An AcrIIA9 family protein from Dorea poses a mixed chemical problem for a binder: aromatic and methionine side chains sit on its helices close to carboxylates and a lysine. Our 112-residue nanobody has to settle on that surface, where covering nonpolar groups pays but stripping water from charged ones costs.

The target sequence: MYKVFGQMDTEELNACAKGLREEGDNDRIKLLAKENGIPDFFADMFIENGEEFTDPMTAAMGKLDIEAAEYKNNQIPVEPIIDFLKAECTNEDFAVRVRHRTKSVQECMKKIEANCKKIQKDTGKHYVADMVVFNWAKDYFKEA

The starting nanobody: EVQLVESGGGLVQAGGSLRLSCVASGINALLFYMAWYRQPPGNERDWVATIGIGRTYYADSVKGRFTVSRDNAKNTLYLQMNSLEPEDTATYYCWDLDKKIWGQGTLVTVSS

Co-folded model of the target and the binder:
């Protein structure tokens, strides 16, 4: 993931797309969208109609999707957690935090696993309610 | 799995209005990026409108007459169609851009 363009925040994505459009390189604009989980429709609107390439909320959802697709450790199902976090990305402040380059789905899942192991060690319980896990995921991205 | 079901189509006189609904059901039936397409009889499917997170987009042919909206509490996408013309006659489909699934379609017929 992030092979051709590297990891970018929303402002960097928009600047990169604008530079590619000035060069007339529509193929690389589409590749930029694909690498960042931005639906092709929005790249088309940027190319054809001069709309913005992305915004903090769309960029955050795209990061979650791309990084979740690369998550290989199946101890805890990633999809329900990503669906919850994507719903939270309708808040712009949270979306900006999700897109911060020090945050990742892989590290979010590691923190959740560590919390589950601590509960098992402290209480003997082998499961945790879904909303507790979801709140841990949200808190991970909210932390500075 | 998620299913999309459109409703609200029917026969309406030119100049009239209709409101279409698209209800998502199933596990994780949340709506993020949604669109309306339409297929006139004997023609290809045409884009009508898209709703993203904070922005909406419209085909030139419907701009100012149609409004797309979403109620996430009900997992429902809407298309308010005003000032309908015979050229709006089509089967209308909802499309989820994220999950890449189509609804079944609902027929709108606009009479002269």
């Amino acid at each position: 993931m992030y092979k051709v363009f590297g990891q970018m925040d929303t402002e960097e994505l928009n600047a990169c797309a604008k530079g590619l459009r000035e060069e007339g390189d529509n193929d690389r604009i589409k590749l930029l969208a694909k690498e960042n989980g931005i639906p092709d429709f929005f790249a088309d609107m940027f190319i054809e109609n001069g709309e913005e390439f992305t915004d903090p909320m769309t960029a955050a959802m795209g990061k979650l999707d791309i990084e979740a697709a690369e998550y290989k450790n199946n101890q805890i199902p990633v999809e329900p957690i990503i669906d919850f976090l994507k719903a939270e990305c309708t808040n712009e402040d949270f979306a900006v935090r999700v897109r911060h380059r020090t945050k990742s789905v892989q590290e979010c899942m590691k923190k959740i696993e560590a919390n589950c192991k601590k509960i098992q060690k402290d209480t003997g319980k082998h499961y945790v309610a879904d909303m507790v896990v979801f709140n841990w995921a949200k808190d991970y991205f909210k932390e500075a | 799995e998620v299913q999309l079901v459109e409703s609200g189509g029917g026969l309406v006189q030119a100049g009239g209005s209709l409101r279409l609904s698209c209800v998502a059901s199933g596990i994780n039936a949340l709506l993020f990026y949604m669109a309306w397409y339409r297929q006139p009889p004997g023609n290809e499917r045409d884009w009508v409108a898209t709703i993203g997170i904070g922005r909406t987009y419209y085909a030139d042919s419907v701009k100012g007459r149609f409004t797309v909206s979403r109620d996430n509490a009900k997992n429902t996408l809407y298309l308010q169609m005003n000032s309908l013309e015979p050229e709006d006659t089509a089967t209308y489909y909802c499309w989820d851009l994220d999950k890449k699934i189509w609804g079944q379609g609902t027929l709108v017929t606009v009479s002269s």

All structures and binding outcomes here are computed predictions, not measurements. Numbering runs sequentially along each chain rather than following an antibody scheme, and every mutation is in the binder.

## Design 1: positions 33 and 57

Let's talk about p.Tyr33Phe + p.Tyr57Phe, which is predicted to help binding. Both rings keep their neighbors: position 33 in CDR1 lies against target Pro39, Phe42, Thr58 and Met61, and position 57 in CDR2 against target Phe41, Phe42, Met45 and Glu51. Binder Arg55 moves its salt bridge from target Glu51 to Asp55 and settles against target Phe42.

Shedding hydroxyls probably makes these largely nonpolar contacts cheaper to bury, though neither mutation can be credited alone. This design becomes the current lead.

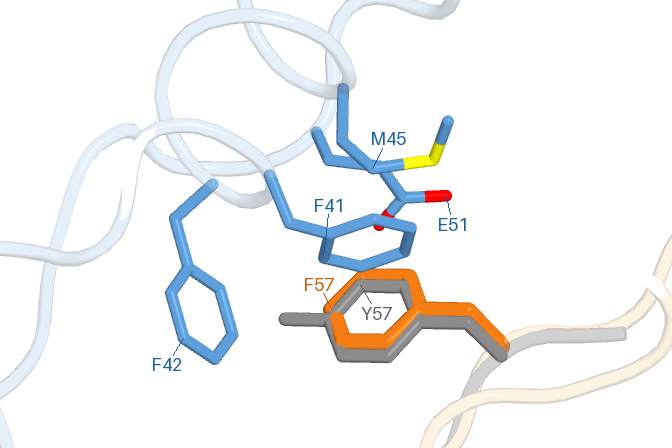
Close-up of p.Tyr57Phe, with the old side chain gray, the new one orange, and target Phe41, Phe42, Met45 and Glu51 blue. Here and below, any dashes link polar atoms that lie close in one sampled model; the text counts only contacts that most of the models share.

## Design 2: position 32

The binder is changed by p.Phe32Gln, and the predicted consequence is impaired binding. In CDR1, Phe32 covers target Met61, Lys86 and Ala87. Glutamine keeps Met61 and hydrogen-bonds to Lys86 but leaves Ala87, while binder Asn28 loses its hydrogen bond to target Asp83. The new polar interaction apparently cannot repay the lost ring.

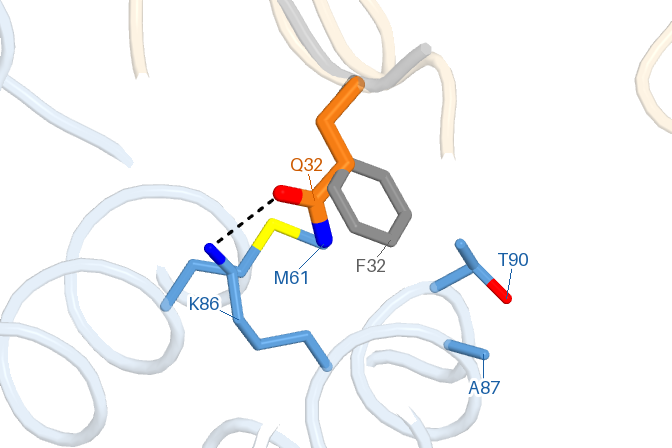
The p.Phe32Gln mutation beside target Met61, Lys86, Ala87 and Thr90.

## Design 3: position 97

For p.Leu97Ile, computed binding is lower than the current lead's. Leu97 in CDR3 rests on target Pro39 and Phe41, whereas isoleucine only grazes Pro39. Binder Arg55 also comes off target Phe42. Since leucine and isoleucine are isomers, shape is the likely issue: branching next to the backbone seems to leave target Phe41 out of reach.

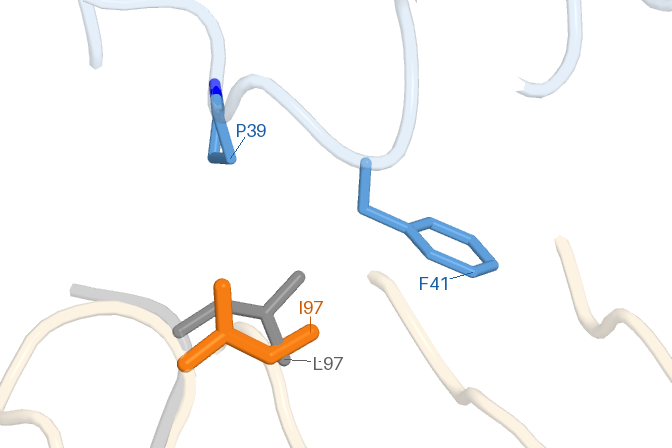
The p.Leu97Ile mutation beside target Pro39 and Phe41.

## Design 4: positions 33 and 97

With p.Phe33Leu + p.Leu97Val, predicted affinity worsens. Leu33 retains target Pro39 and Phe42 but gives up Thr58 and Met61, and Val97 makes no lasting contact. Binder Phe32 trades target Lys86 and Ala87 for Pro39 and Thr58, and binder Ile53 leaves target Thr90. The smaller side chains probably underfill the interface, but their effects cannot be separated.

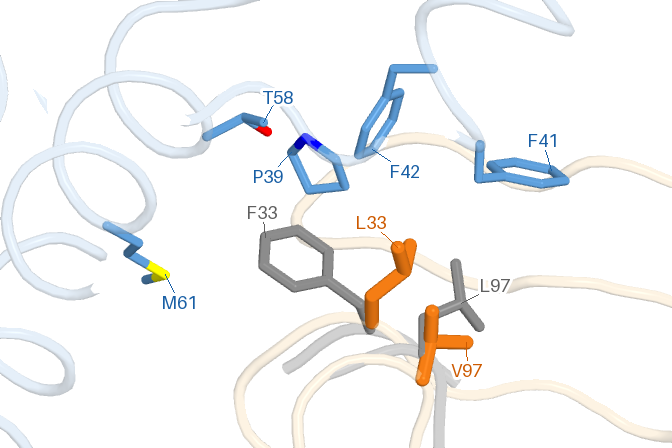
The p.Phe33Leu + p.Leu97Val pair with target Pro39, Phe41, Phe42, Thr58 and Met61.

## Design 5: position 32

Next is p.Phe32Ile; relative to the current lead, modelled binding deteriorates sharply. Isoleucine still meets target Met61 and Lys86, losing only Ala87, which hardly explains so large a drop. Hydrophobicity alone seems insufficient here, and a flat ring may be what matters.

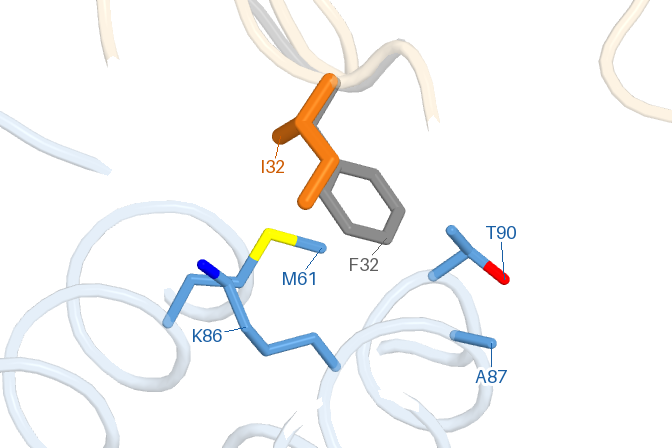
The p.Phe32Ile mutation beside target Met61, Lys86, Ala87 and Thr90.

## Design 6: position 53

For the p.Ile53Pro variant, we'd expect stronger binding than the current lead's. Ile53 in CDR2 touches target Met57, Met61 and Thr90. Proline keeps both methionines and exchanges Thr90 for Thr58, while binder Phe32 takes over target Thr90. The compact ring may fit this helix more closely, and its restricted backbone may steady the loop. Pro53 joins Phe33 and Phe57 in the current lead.

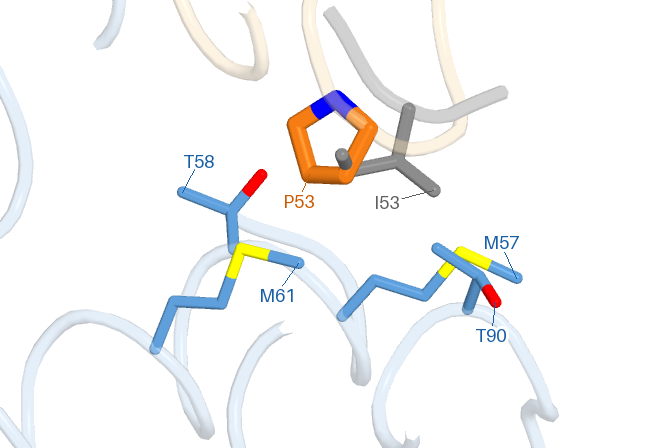
The p.Ile53Pro mutation among target Met57, Thr58, Met61 and Thr90.

## Design 7: positions 33 and 97

Let's turn to p.Phe33Tyr + p.Leu97Ile, which is predicted to hurt binding. Tyr33 loses target Met61, and Ile97 again abandons target Phe41 and just brushes Pro39. Binder Pro53 slips off target Thr58, and binder Arg55 moves from target Phe42 to Thr54. Isoleucine was already unfavorable alone, so we cannot say what the restored hydroxyl costs.

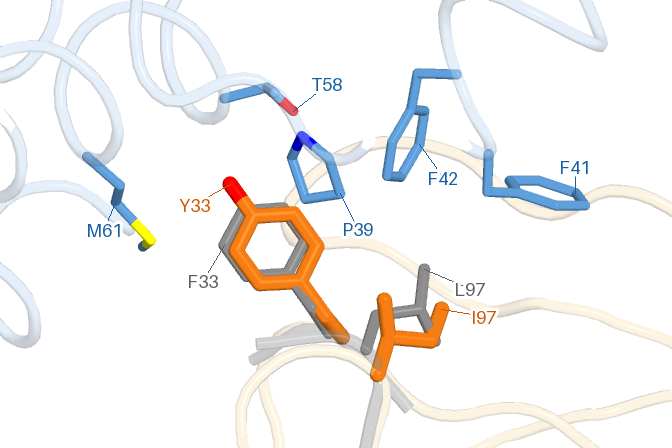
The p.Phe33Tyr + p.Leu97Ile pair with target Pro39, Phe41, Phe42, Thr58 and Met61.

## Design 8: position 32

The binder is changed by p.Phe32Tyr, with essentially no net effect on predicted binding. Tyrosine holds target Met61, Lys86 and Thr90 but not Ala87. That suggests the aromatic ring counts for more than the alanine contact, which glutamine and isoleucine also lose. The current lead keeps Phe32.

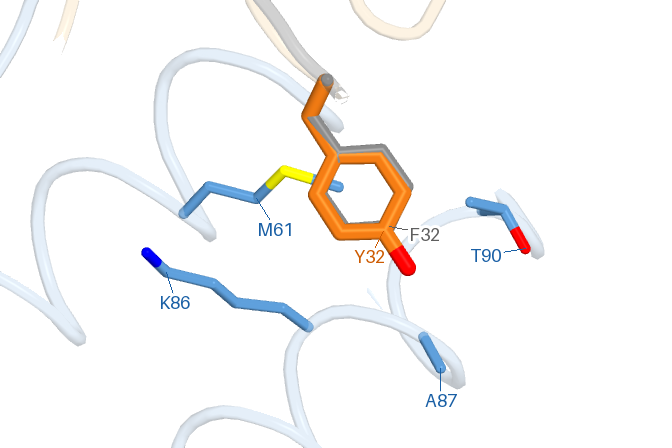
The p.Phe32Tyr mutation beside target Met61, Lys86, Ala87 and Thr90.

## Design 9: positions 32 and 97

For p.Phe32Tyr + p.Leu97Glu, computed binding is far lower. Tyr32 now lacks both target Ala87 and Thr90. Glu97 leaves target Pro39, stays against Phe41 and hydrogen-bonds to the backbone of Asp40 and Phe41. Target Phe41 loses binder Trp47 and Phe57 while gaining Phe33, and binder Thr50 reaches target Met45. With tyrosine tolerated alone, suspicion falls on the glutamate.

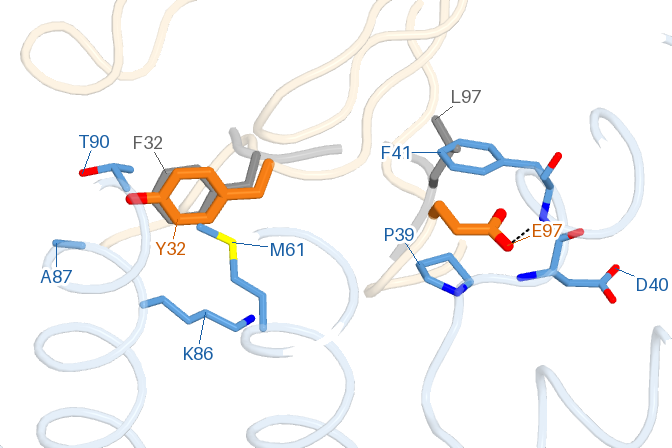
The p.Phe32Tyr + p.Leu97Glu pair with target Pro39, Asp40, Phe41, Met61, Lys86, Ala87 and Thr90.

## Design 10: position 97

With p.Leu97Tyr, predicted affinity worsens. Tyrosine meets target Phe41 but misses Pro39, and binder Arg55 parts from target Phe42. Extra bulk apparently cannot replace leucine's ability to touch the proline and phenylalanine together.

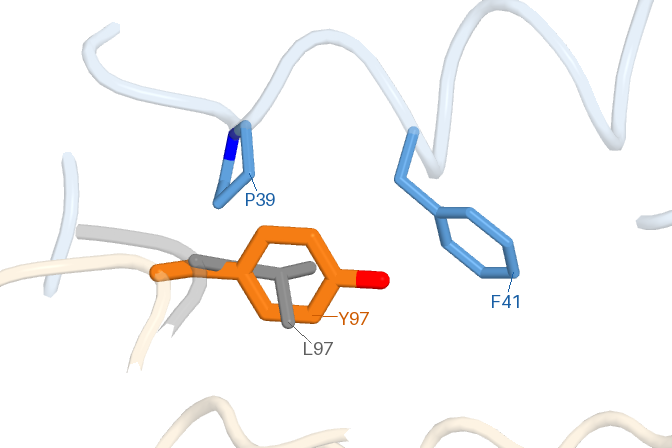
The p.Leu97Tyr mutation beside target Pro39 and Phe41.

## Design 11: positions 33 and 57

Next is p.Phe33Asn + p.Phe57Lys; against the current lead, modelled binding deteriorates severely. Asn33 only skims target Pro39, Phe42 and Thr58 and loses Met61. Lys57 forms a salt bridge with target Glu51 but gives up Phe41, Phe42 and Met45. Binder Thr50 picks up target Phe42, while binder Leu30 leaves target Asp83. An ion pair seems poor compensation for removing both rings, whichever loss matters more.

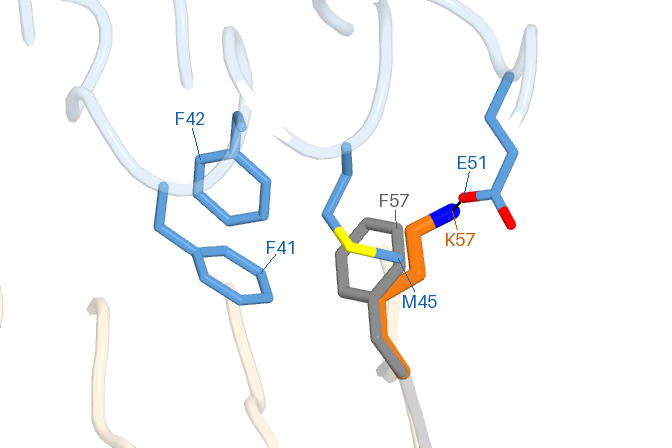
The p.Phe57Lys mutation among target Phe41, Phe42, Met45 and Glu51.

## Design 12: position 97

For p.Leu97Glu alone, we'd expect much weaker binding than the current lead's. Glutamate again touches target Phe41 and hydrogen-bonds to the backbone of Asp40 and Phe41, at the expense of Pro39. Binder Arg55 also loses target Phe42. This mutation thus suffices for a large penalty, probably because those hydrogen bonds do not repay desolvating a carboxylate beside a nonpolar patch.

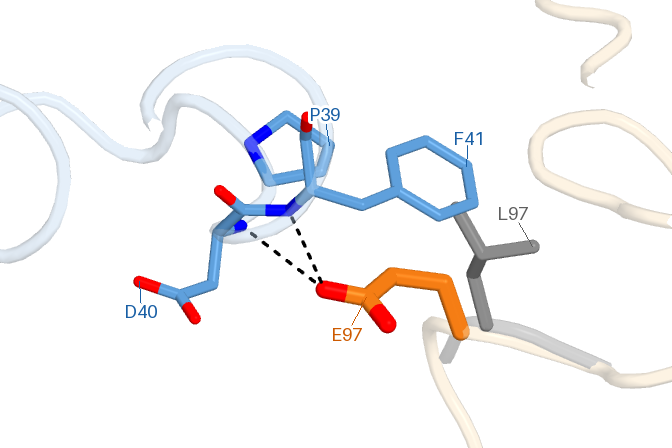
The p.Leu97Glu mutation beside target Pro39, Asp40 and Phe41.

## Design 13: positions 28 and 57

Let's consider p.Asn28Arg + p.Phe57Arg, which is predicted to hurt binding. In CDR1, Asn28 simply touches target Asp83; arginine adds a salt bridge there and reaches target Glu79. Arg57 pairs with target Glu51 and keeps Phe41 but loses Phe42 and Met45. Binder Arg55 gains contact with target Thr54 and a hydrogen bond to the backbone of target Phe53. Lost aromatic packing plausibly outweighs these gains, although neither arginine is tested alone.

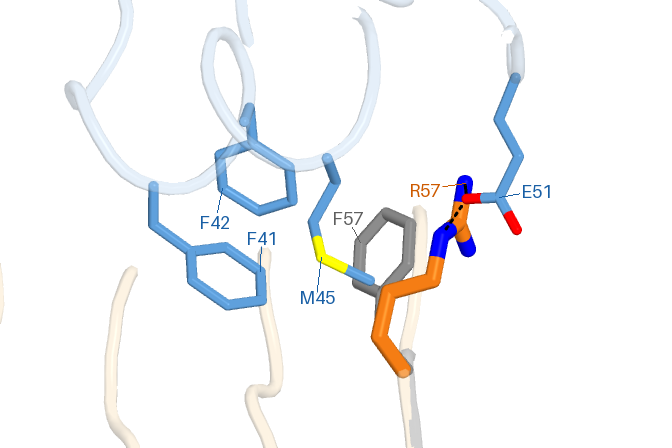
The p.Phe57Arg mutation among target Phe41, Phe42, Met45 and Glu51.

## Design 14: position 53

The binder is changed by p.Pro53Leu, and predicted binding is greatly impaired. Leucine keeps target Met57 and Met61 but not Thr58. Binder Phe32 also loses target Thr90, and binder Leu30 loses target Asp83, suggesting that the change disturbs how neighboring CDR1 sits.

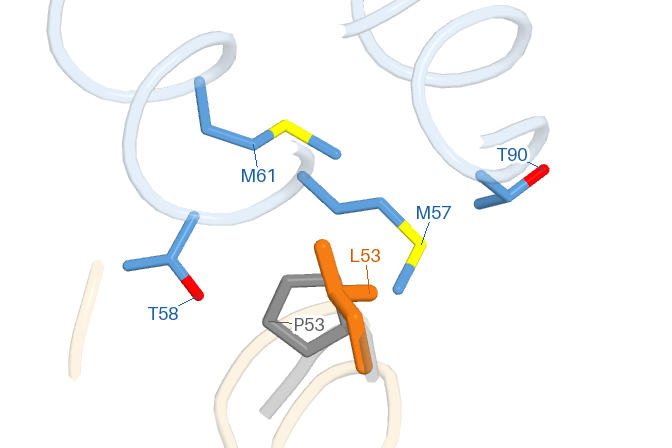
The p.Pro53Leu mutation among target Met57, Thr58, Met61 and Thr90.

## Design 15: position 53

For p.Pro53Ser, computed binding is far lower. Serine hydrogen-bonds to target Asp55 and touches Met57 but leaves Thr58 and Met61. The same CDR1 contacts disappear as with leucine, and binder Trp47 loses target Met45. Small size is therefore not enough; proline probably works by combining nonpolar surface with a constrained backbone.

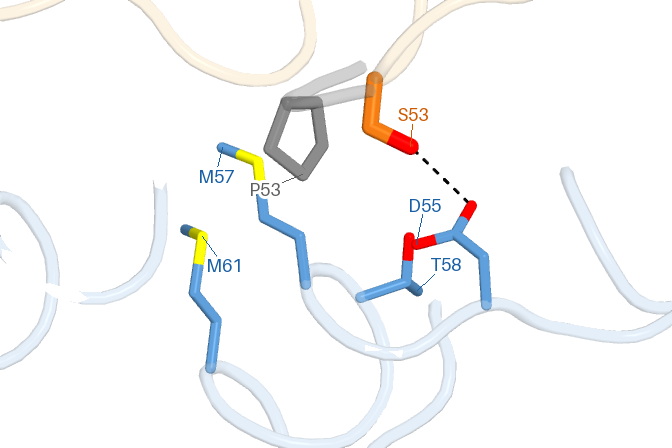
The p.Pro53Ser mutation among target Asp55, Met57, Thr58 and Met61.

## What the predictions favor

The best overall is design 6, carrying p.Tyr33Phe + p.Ile53Pro + p.Tyr57Phe. It is predicted to bind far better than the start, with a confidently modelled interface.

Its sequence: EVQLVESGGGLVQAGGSLRLSCVASGINALLFFMAWYRQPPGNERDWVATIGPGRTFYADSVKGRFTVSRDNAKNTLYLQMNSLEPEDTATYYCWDLDKKIWGQGTLVTVSS

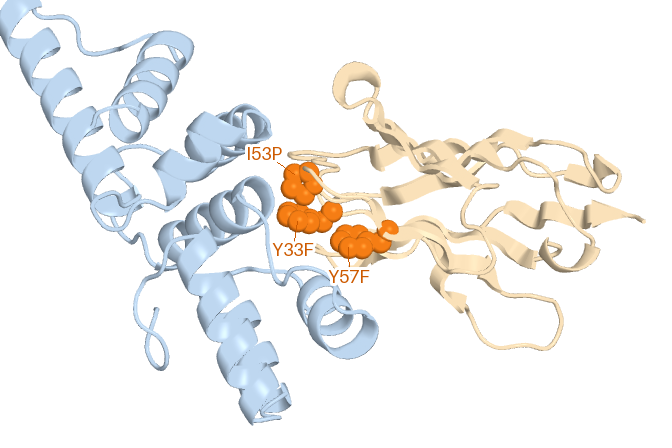
The final complex, with the target pale blue, the binder pale orange, and side chains that differ from the start as orange spheres.

The predictions favor closely fitted nonpolar side chains. Binder position 32 wants an aromatic ring, phenylalanine or tyrosine, against target Met61 and Lys86. Phenylalanines at binder positions 33 and 57 are the best combination tried for the patch around target Phe41 and Phe42. Proline is preferred at binder position 53, against target Met57, Thr58 and Met61, and leucine at binder position 97, across target Pro39 and Phe41. Framework Trp47 and Thr50 help cover target Phe41, while binder Arg55 pairs with target Asp55. Binder Asp98 remains near the like charge of target Asp65, an untested possible liability.

The predictions argue against removing the interface's aromatic rings, replacing binder Pro53, or putting beta-branched, bulkier or acidic side chains at binder position 97. Every design that trades nonpolar packing at a mutated position for a hydrogen bond or salt bridge there is predicted to bind more weakly.